The binder, an antibody Fv, covers a patch of strands, loops and a little helix on a TIGR03067 domain-containing protein from an Acidobacteriota bacterium. This surface mixes aromatic and aliphatic side chains with polar and charged ones.

Target: MRMKLPALVISLLLLNAALPEAQGEDHLQTLQGEWTVAAAEQRGQPFDAIVGGVLTITGDRFALLTATGNEFQGQIRIDATQSPAHLDFVHDDGVLWEAIYVAQADFFRLNYVEADAGTPRPTMFATTADTPGTVIVLQR

Starting binder: VH: EVQLVQSGAEVKKPGSSVKVSCKASGYTSSVKKIHWVRQAPGQGLEWIGEIASTNGNTKYNQKFKDRATLTVDKSTSTAYMELSSLRSEDTAVYYCARLRRTLLGNVFDVWGQGTLVTVSS VL: DIQMTQSPSSVSASVGDRVTITCKASQSIGGFFAWYQQKPGKSPKLLIYKTGSLPSGVPSRFSDSGSGTDFTLTISSLQPEDFATYFCQQTKKLPFTFGGGTKVEIK

This is the structural model for those sequences.
Amino acid sequence: MRMKLPALVISLLLLNAALPEAQGEDHLQTLQGEWTVAAAEQRGQPFDAIVGGVLTITGDRFALLTATGNEFQGQIRIDATQSPAHLDFVHDDGVLWEAIYVAQADFFRLNYVEADAGTPRPTMFATTADTPGTVIVLQR
Amino acid sequence: EVQLVQSGAEVKKPGSSVKVSCKASGYTSSVKKIHWVRQAPGQGLEWIGEIASTNGNTKYNQKFKDRATLTVDKSTSTAYMELSSLRSEDTAVYYCARLRRTLLGNVFDVWGQGTLVTVSS
Amino acid sequence: DIQMTQSPSSVSASVGDRVTITCKASQSIGGFFAWYQQKPGKSPKLLIYKTGSLPSGVPSRFSDSGSGTDFTLTISSLQPEDFATYFCQQTKKLPFTFGGGTKVEIK
Repeated sequence: MRMKLPALVISLLLLNAALPEAQGEDHLQTLQGEWTVAAAEQRGQPFDAIVGGVLTITGDRFALLTATGNEFQGQIRIDATQSPAHLDFVHDDGVLWEAIYVAQADFFRLNYVEADAGTPRPTMFATTADTPGTVIVLQR
Repeated sequence: EVQLVQSGAEVKKPGSSVKVSCKASGYTSSVKKIHWVRQAPGQGLEWIGEIASTNGNTKYNQKFKDRATLTVDKSTSTAYMELSSLRSEDTAVYYCARLRRTLLGNVFDVWGQGTLVTVSS
Repeated sequence: DIQMTQSPSSVSASVGDRVTITCKASQSIGGFFAWYQQKPGKSPKLLIYKTGSLPSGVPSRFSDSGSGTDFTLTISSLQPEDFATYFCQQTKKLPFTFGGGTKVEIK
């Protein structure tokens, strides 16, 4: 990288060095603001009860108000070096949700599990009758 | 796969104390809070209080705050409820339960088997 | 405290009957409610806590409905294993409170 190299090498090193940090910062910036739950799925079935819930991300903090009125809040952590990218919801009460996600300016999809012994982070944006994840599609 | 196993039945005299245990097994890291609820014979359910298993922070029903003490031993995954100055109206089955916060609401999804405490002269 | 008023206190019913149990909260509790089943000599068991999301192993004949302050548990076709006492509960505000229970008995 490095920043003291010739212009051609700097361009190549900036491309390599910028990807993980720029992706992480760009991913966090992309997530900022208010998102509405448009669809959800558990165990291969629609999970319509949470449709209309609101997820708000401000800095590294999240607040989720479900359609039933339940509230969750804490911090998020992003690891954009993973494919799909990792997103953790670190709840103020000590609960951890481990997710994968993709996001664009108006579209945000995740699949999460509540972490405990024997429950690995999801690897796909789908659920089946035998998988423990919750897929949530958000829009704005 | 979380189980809550409680200590056995007790017979106590008025004015004494009782200490009921509740041991978590299985995926004990999922047990964030333990709640205590009692049921007098032929009666409904009454919430006593809660304790956070991670740091021991407690909240009590005002009715019990002067007599109930909730504690945890993290090394054994065991919660305790002590009730002092027992009276005959404290005769009940005492339950521990896990509160689970879900996207749809908060529920007691795992219950101990109950501990009968009989207070009699 | 939030009072949970449950009715009826008991019902006599036959296998195959439709049974309806109601619960009213003294103030709005949103989605912070649940239904429990308790068989004689056993601890309460979580039964259902929102229509469309049944815990694993809960038969589809159980359903709930309601919002705000008024909640209903329905058993669409009563089975022999459903004879039990049913409780509603709120978890919106401490102290958590339960309905008085509904005993479903064989007619």

All structures and binding outcomes here are computed predictions, not measurements. Binder residues are marked VH or VL and numbered sequentially along each chain; unmarked residues are the target's. Each trial alters the best design so far, the incumbent, and is compared with it.

## Trial 1: VH 27

VH Y27 only grazes target A117. What follows from swapping Y to F at position 27?

Result: Predicted affinity falls, and the incumbent stays. The variant has no reliable pose, so contacts cannot explain why losing the hydroxyl matters.

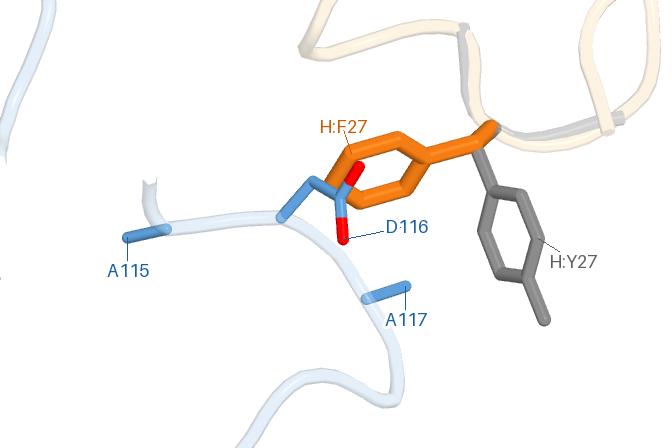
VH Y to F at position 27, overlaid on the earlier pose near A115, D116 and A117, with the old side chain gray, the new orange and target residues blue. In every panel, a dashed line is a polar contact in that particular model; some don't hold up in repeat predictions, and the text doesn't count them.

## Trial 2: VH 103

VH L103, in CDR-H3, nestles among F47, I50, F72, W97 and Y112, its backbone hydrogen-bonding to T66 and T68. How does Y fare in place of L at position 103?

Result: The variant scores far below the incumbent and cannot be placed with confidence. Tyrosine may be too bulky or polar for this hydrophobic pocket.

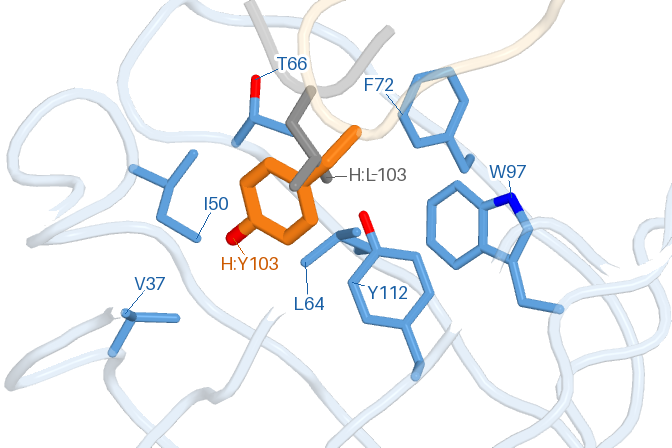
VH L to Y at position 103, with I50, F72, W97 and Y112.

## Trial 3: VH 54

VH T54, in CDR-H2, has no lasting target contact. What does T to Y at position 54 do?

Result: Predicted affinity rises, and the swap is kept. The tyrosine rests against D93, probably spanning a gap that threonine cannot.

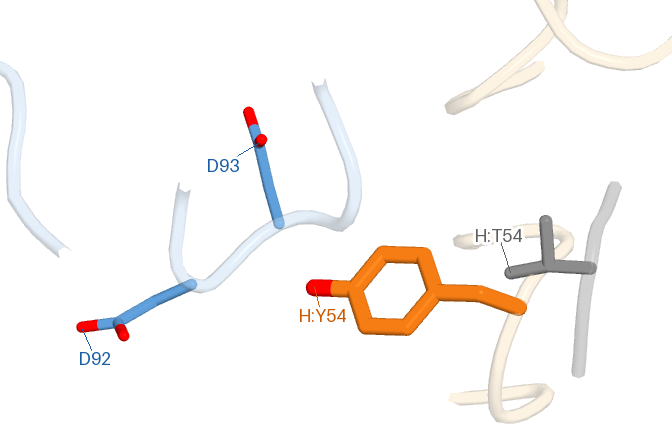
VH T to Y at position 54, with D92 and D93.

## Trial 4: VH 106

VH N106, in CDR-H3, hydrogen-bonds to N70. What happens with N to Y at position 106?

Result: By the model, the variant is far less likely to bind, so asparagine stays. No dependable pose emerges; a large ring may not fit where the small amide bonds.

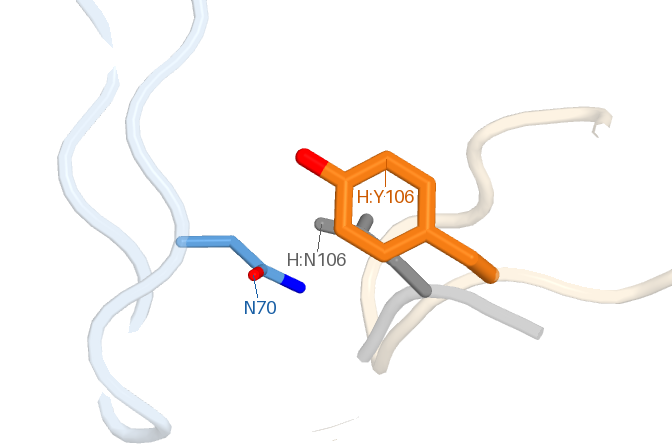
VH N to Y at position 106, with N70.

## Trial 5: VH 54

VH Y54 lies against the acidic D93. What about Y to K at position 54?

Result: Predicted affinity is lower, and tyrosine remains. Lysine finds no steady partner. VH L104 gains contact with A49, but VH K32 loses V95 and VH L103 loses F72. An opposite charge apparently cannot replace the ring's packing.

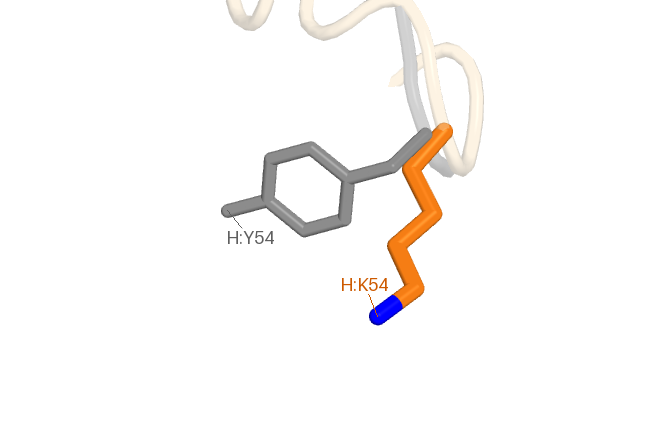
VH Y to K at position 54, with the old binder overlaid on the new pose and no target residue close enough to draw.

## Trial 6: VH 54

With VH Y54 still against D93, how does Y to V at position 54 compare?

Result: It scores below the incumbent and is dropped. Valine makes no stable contact and, like threonine, is probably too short.

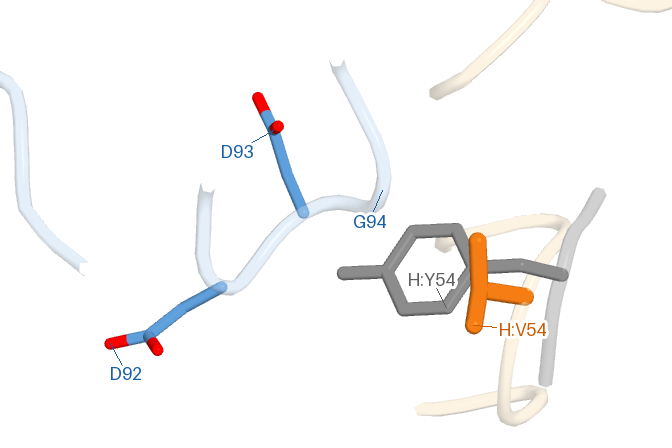
VH Y to V at position 54, with D92, D93 and G94.

## Trial 7: VL 32

VL F32, in CDR-L1, covers T68, G69 and N70. What comes of F to L at position 32?

Result: Predicted affinity is higher, making this the incumbent. Leucine covers the same residues, and the backbones of VH L104 and VL G31 gain hydrogen bonds to T68, although VH R100 loses its salt bridge with E114. The smaller side chain may let both loops settle closer.

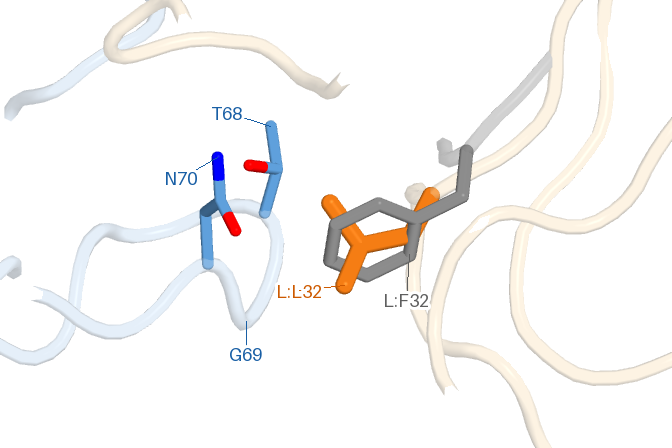
VL F to L at position 32, with T68, G69 and N70.

## Trial 8: VH 103 and VL 29

VH L103 sits against I50, T66, F72, W97 and Y112, while VL I29 brushes T68. What if L to R at VH position 103 accompanies I to V at VL position 29?

Result: Predicted affinity falls sharply, and neither swap is kept. The pose is uncertain. A charge in the hydrophobic pocket is a plausible cause, but neither swap is tested alone.

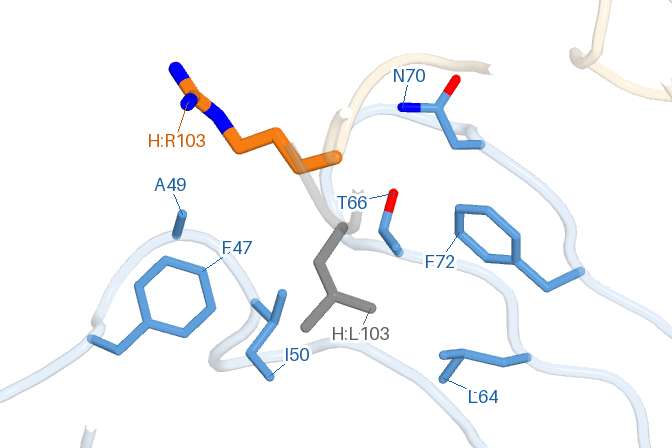
VH L to R at position 103, with F47, I50, T66 and F72.

## Trial 9: VH 33 and 106

VH K33 has no steady target partner, and VH N106 bonds to N70. How do K to H at position 33 and N to Y at position 106 fare together?

Result: The pair scores far below the incumbent, with no trustworthy pose. Trial 4 suggests the tyrosine could account for this; the histidine's effect is unknown.

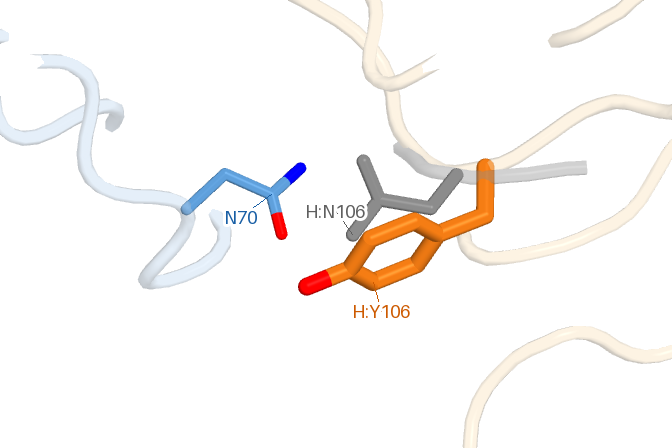
VH N to Y at position 106, with N70.

## Trial 10: VH 103 and 105

VH L103 occupies the pocket, while VH G105 skims T68 and N70. What do L to V at position 103 and G to T at position 105 bring?

Result: The model rates this variant more likely to bind, and both swaps carry forward. Valine contacts F47, I50 and W97, giving up packing against T66, F72 and Y112 but keeping the backbone bonds. The threonine's backbone hydrogen-bonds to N70. Either swap, or both, could supply the gain.

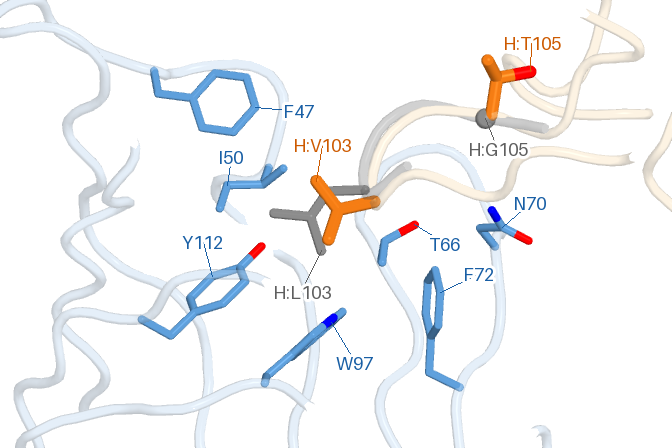
VH L to V at position 103 and G to T at position 105, with F47, I50, N70 and W97.

## Trial 11: VL 53

VL S53, in CDR-L2, lightly touches Q42. What is the effect of S to D at position 53?

Result: Predicted affinity is lower, so serine stays. Aspartate holds no steady contact, and so small a change in contacts leaves the cause unclear.

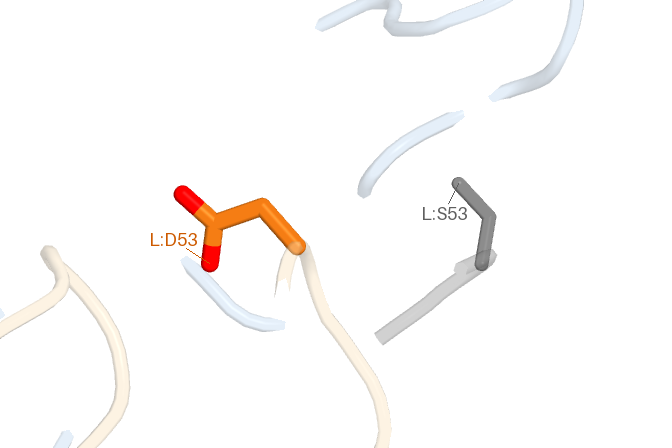
VL S to D at position 53, with the old binder overlaid on the new pose and no target residue within drawing range.

## Trial 12: VH 104

VH L104 leans on F47 and A49, its backbone bonded to T68. Where does L to R at position 104 lead?

Result: Predicted affinity falls steeply, and leucine is retained. Arginine keeps the same contacts, so they do not explain the fall. Holding a charge against nonpolar residues may be costly.

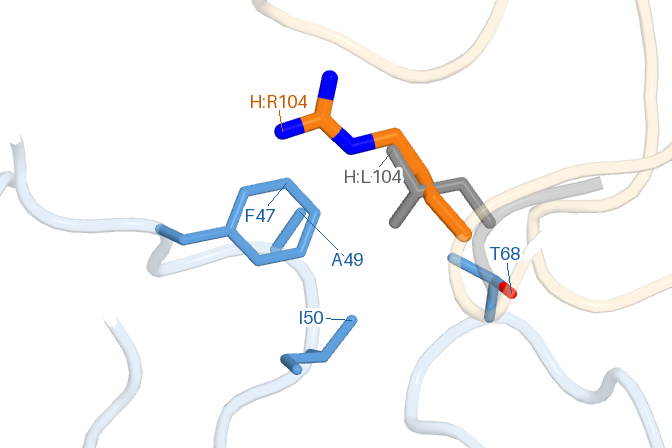
VH L to R at position 104, with F47, A49, I50 and T68.

## Trial 13: VL 32 and 53

VL L32 covers T68, G69 and N70, and VL S53 grazes Q42. What follows from L to G at position 32 with S to R at position 53?

Result: The variant scores far below the incumbent. Arginine reaches F47, but glycine only brushes T68, VH L104 loses A49, and VH T105 loses its bond to N70. Removing leucine may deprive CDR-H3 of support, though the two swaps cannot be separated.

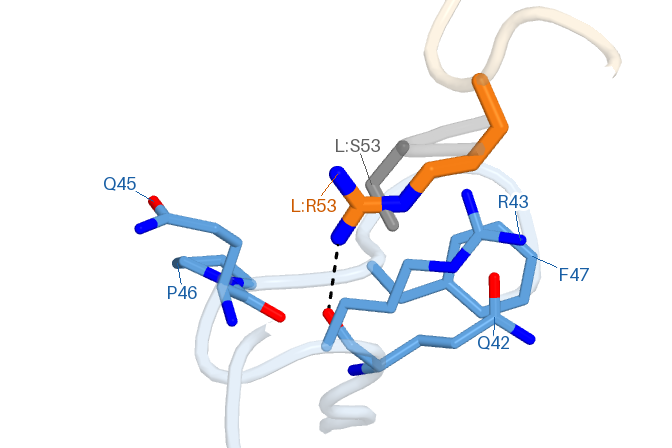
VL S to R at position 53, with Q42, R43 and F47.

## Trial 14: VL 55

VL P55, in CDR-L2, makes no persistent target contact. What does P to A at position 55 do?

Result: Predicted affinity is much lower, and proline stays. Alanine also lacks a steady partner, so contacts offer no explanation. Proline's rigidity may help shape the loop.

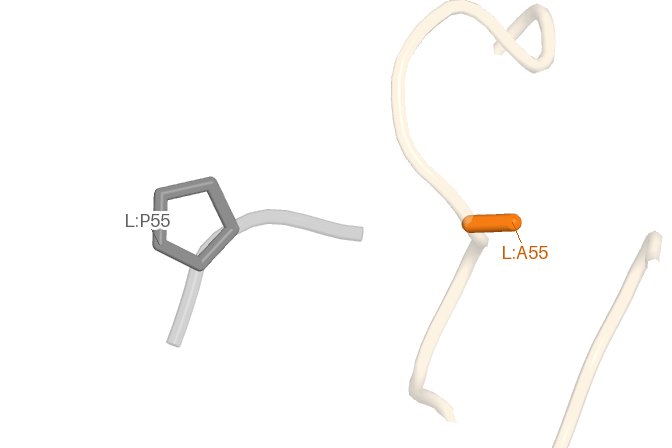
VL P to A at position 55, with the old binder overlaid on the new pose and no target residue near enough to show.

## The best design

The design from trial 10 ranks highest, with predicted affinity far above the start and a confidently modelled interface. It carries VH Y54, VH V103, VH T105 and VL L32.

Final binder: VH: EVQLVQSGAEVKKPGSSVKVSCKASGYTSSVKKIHWVRQAPGQGLEWIGEIASYNGNTKYNQKFKDRATLTVDKSTSTAYMELSSLRSEDTAVYYCARLRRTVLTNVFDVWGQGTLVTVSS VL: DIQMTQSPSSVSASVGDRVTITCKASQSIGGLFAWYQQKPGKSPKLLIYKTGSLPSGVPSRFSDSGSGTDFTLTISSLQPEDFATYFCQQTKKLPFTFGGGTKVEIK

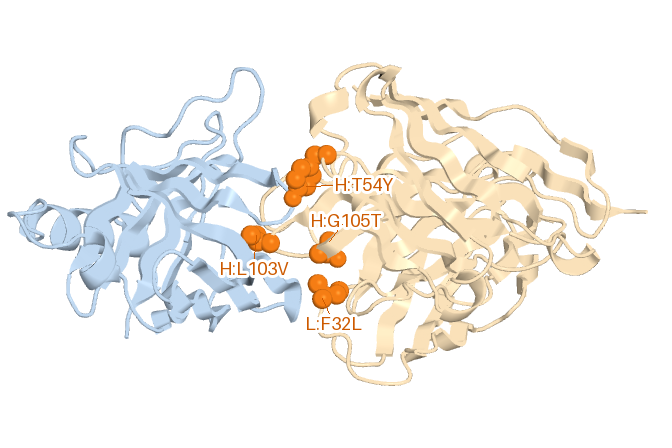
The final complex, with the target pale blue, the binder pale orange and side chains that differ from the start as orange spheres.

## What this target wants

The predictions favor an interface centred on CDR-H3, with aliphatic side chains at VH 103 and 104 facing F47, A49, I50 and W97. The loop's backbone hydrogen-bonds to T66, T68 and N70, and the small amide of VH N106 also bonds to N70. VH R101, never varied here, forms a salt bridge with D93. Around this core, the predictions favor tyrosine at VH 54 against D92 and D93, leucine at VL 32 over T68 to N70, and proline at VL 55.

They disfavor tyrosine at VH 103 or 106, arginine at VH 104 and probably VH 103, and short side chains or lysine at VH 54. Phenylalanine at VH 27, aspartate at VL 53 and possibly glycine at VL 32 also lower predicted affinity.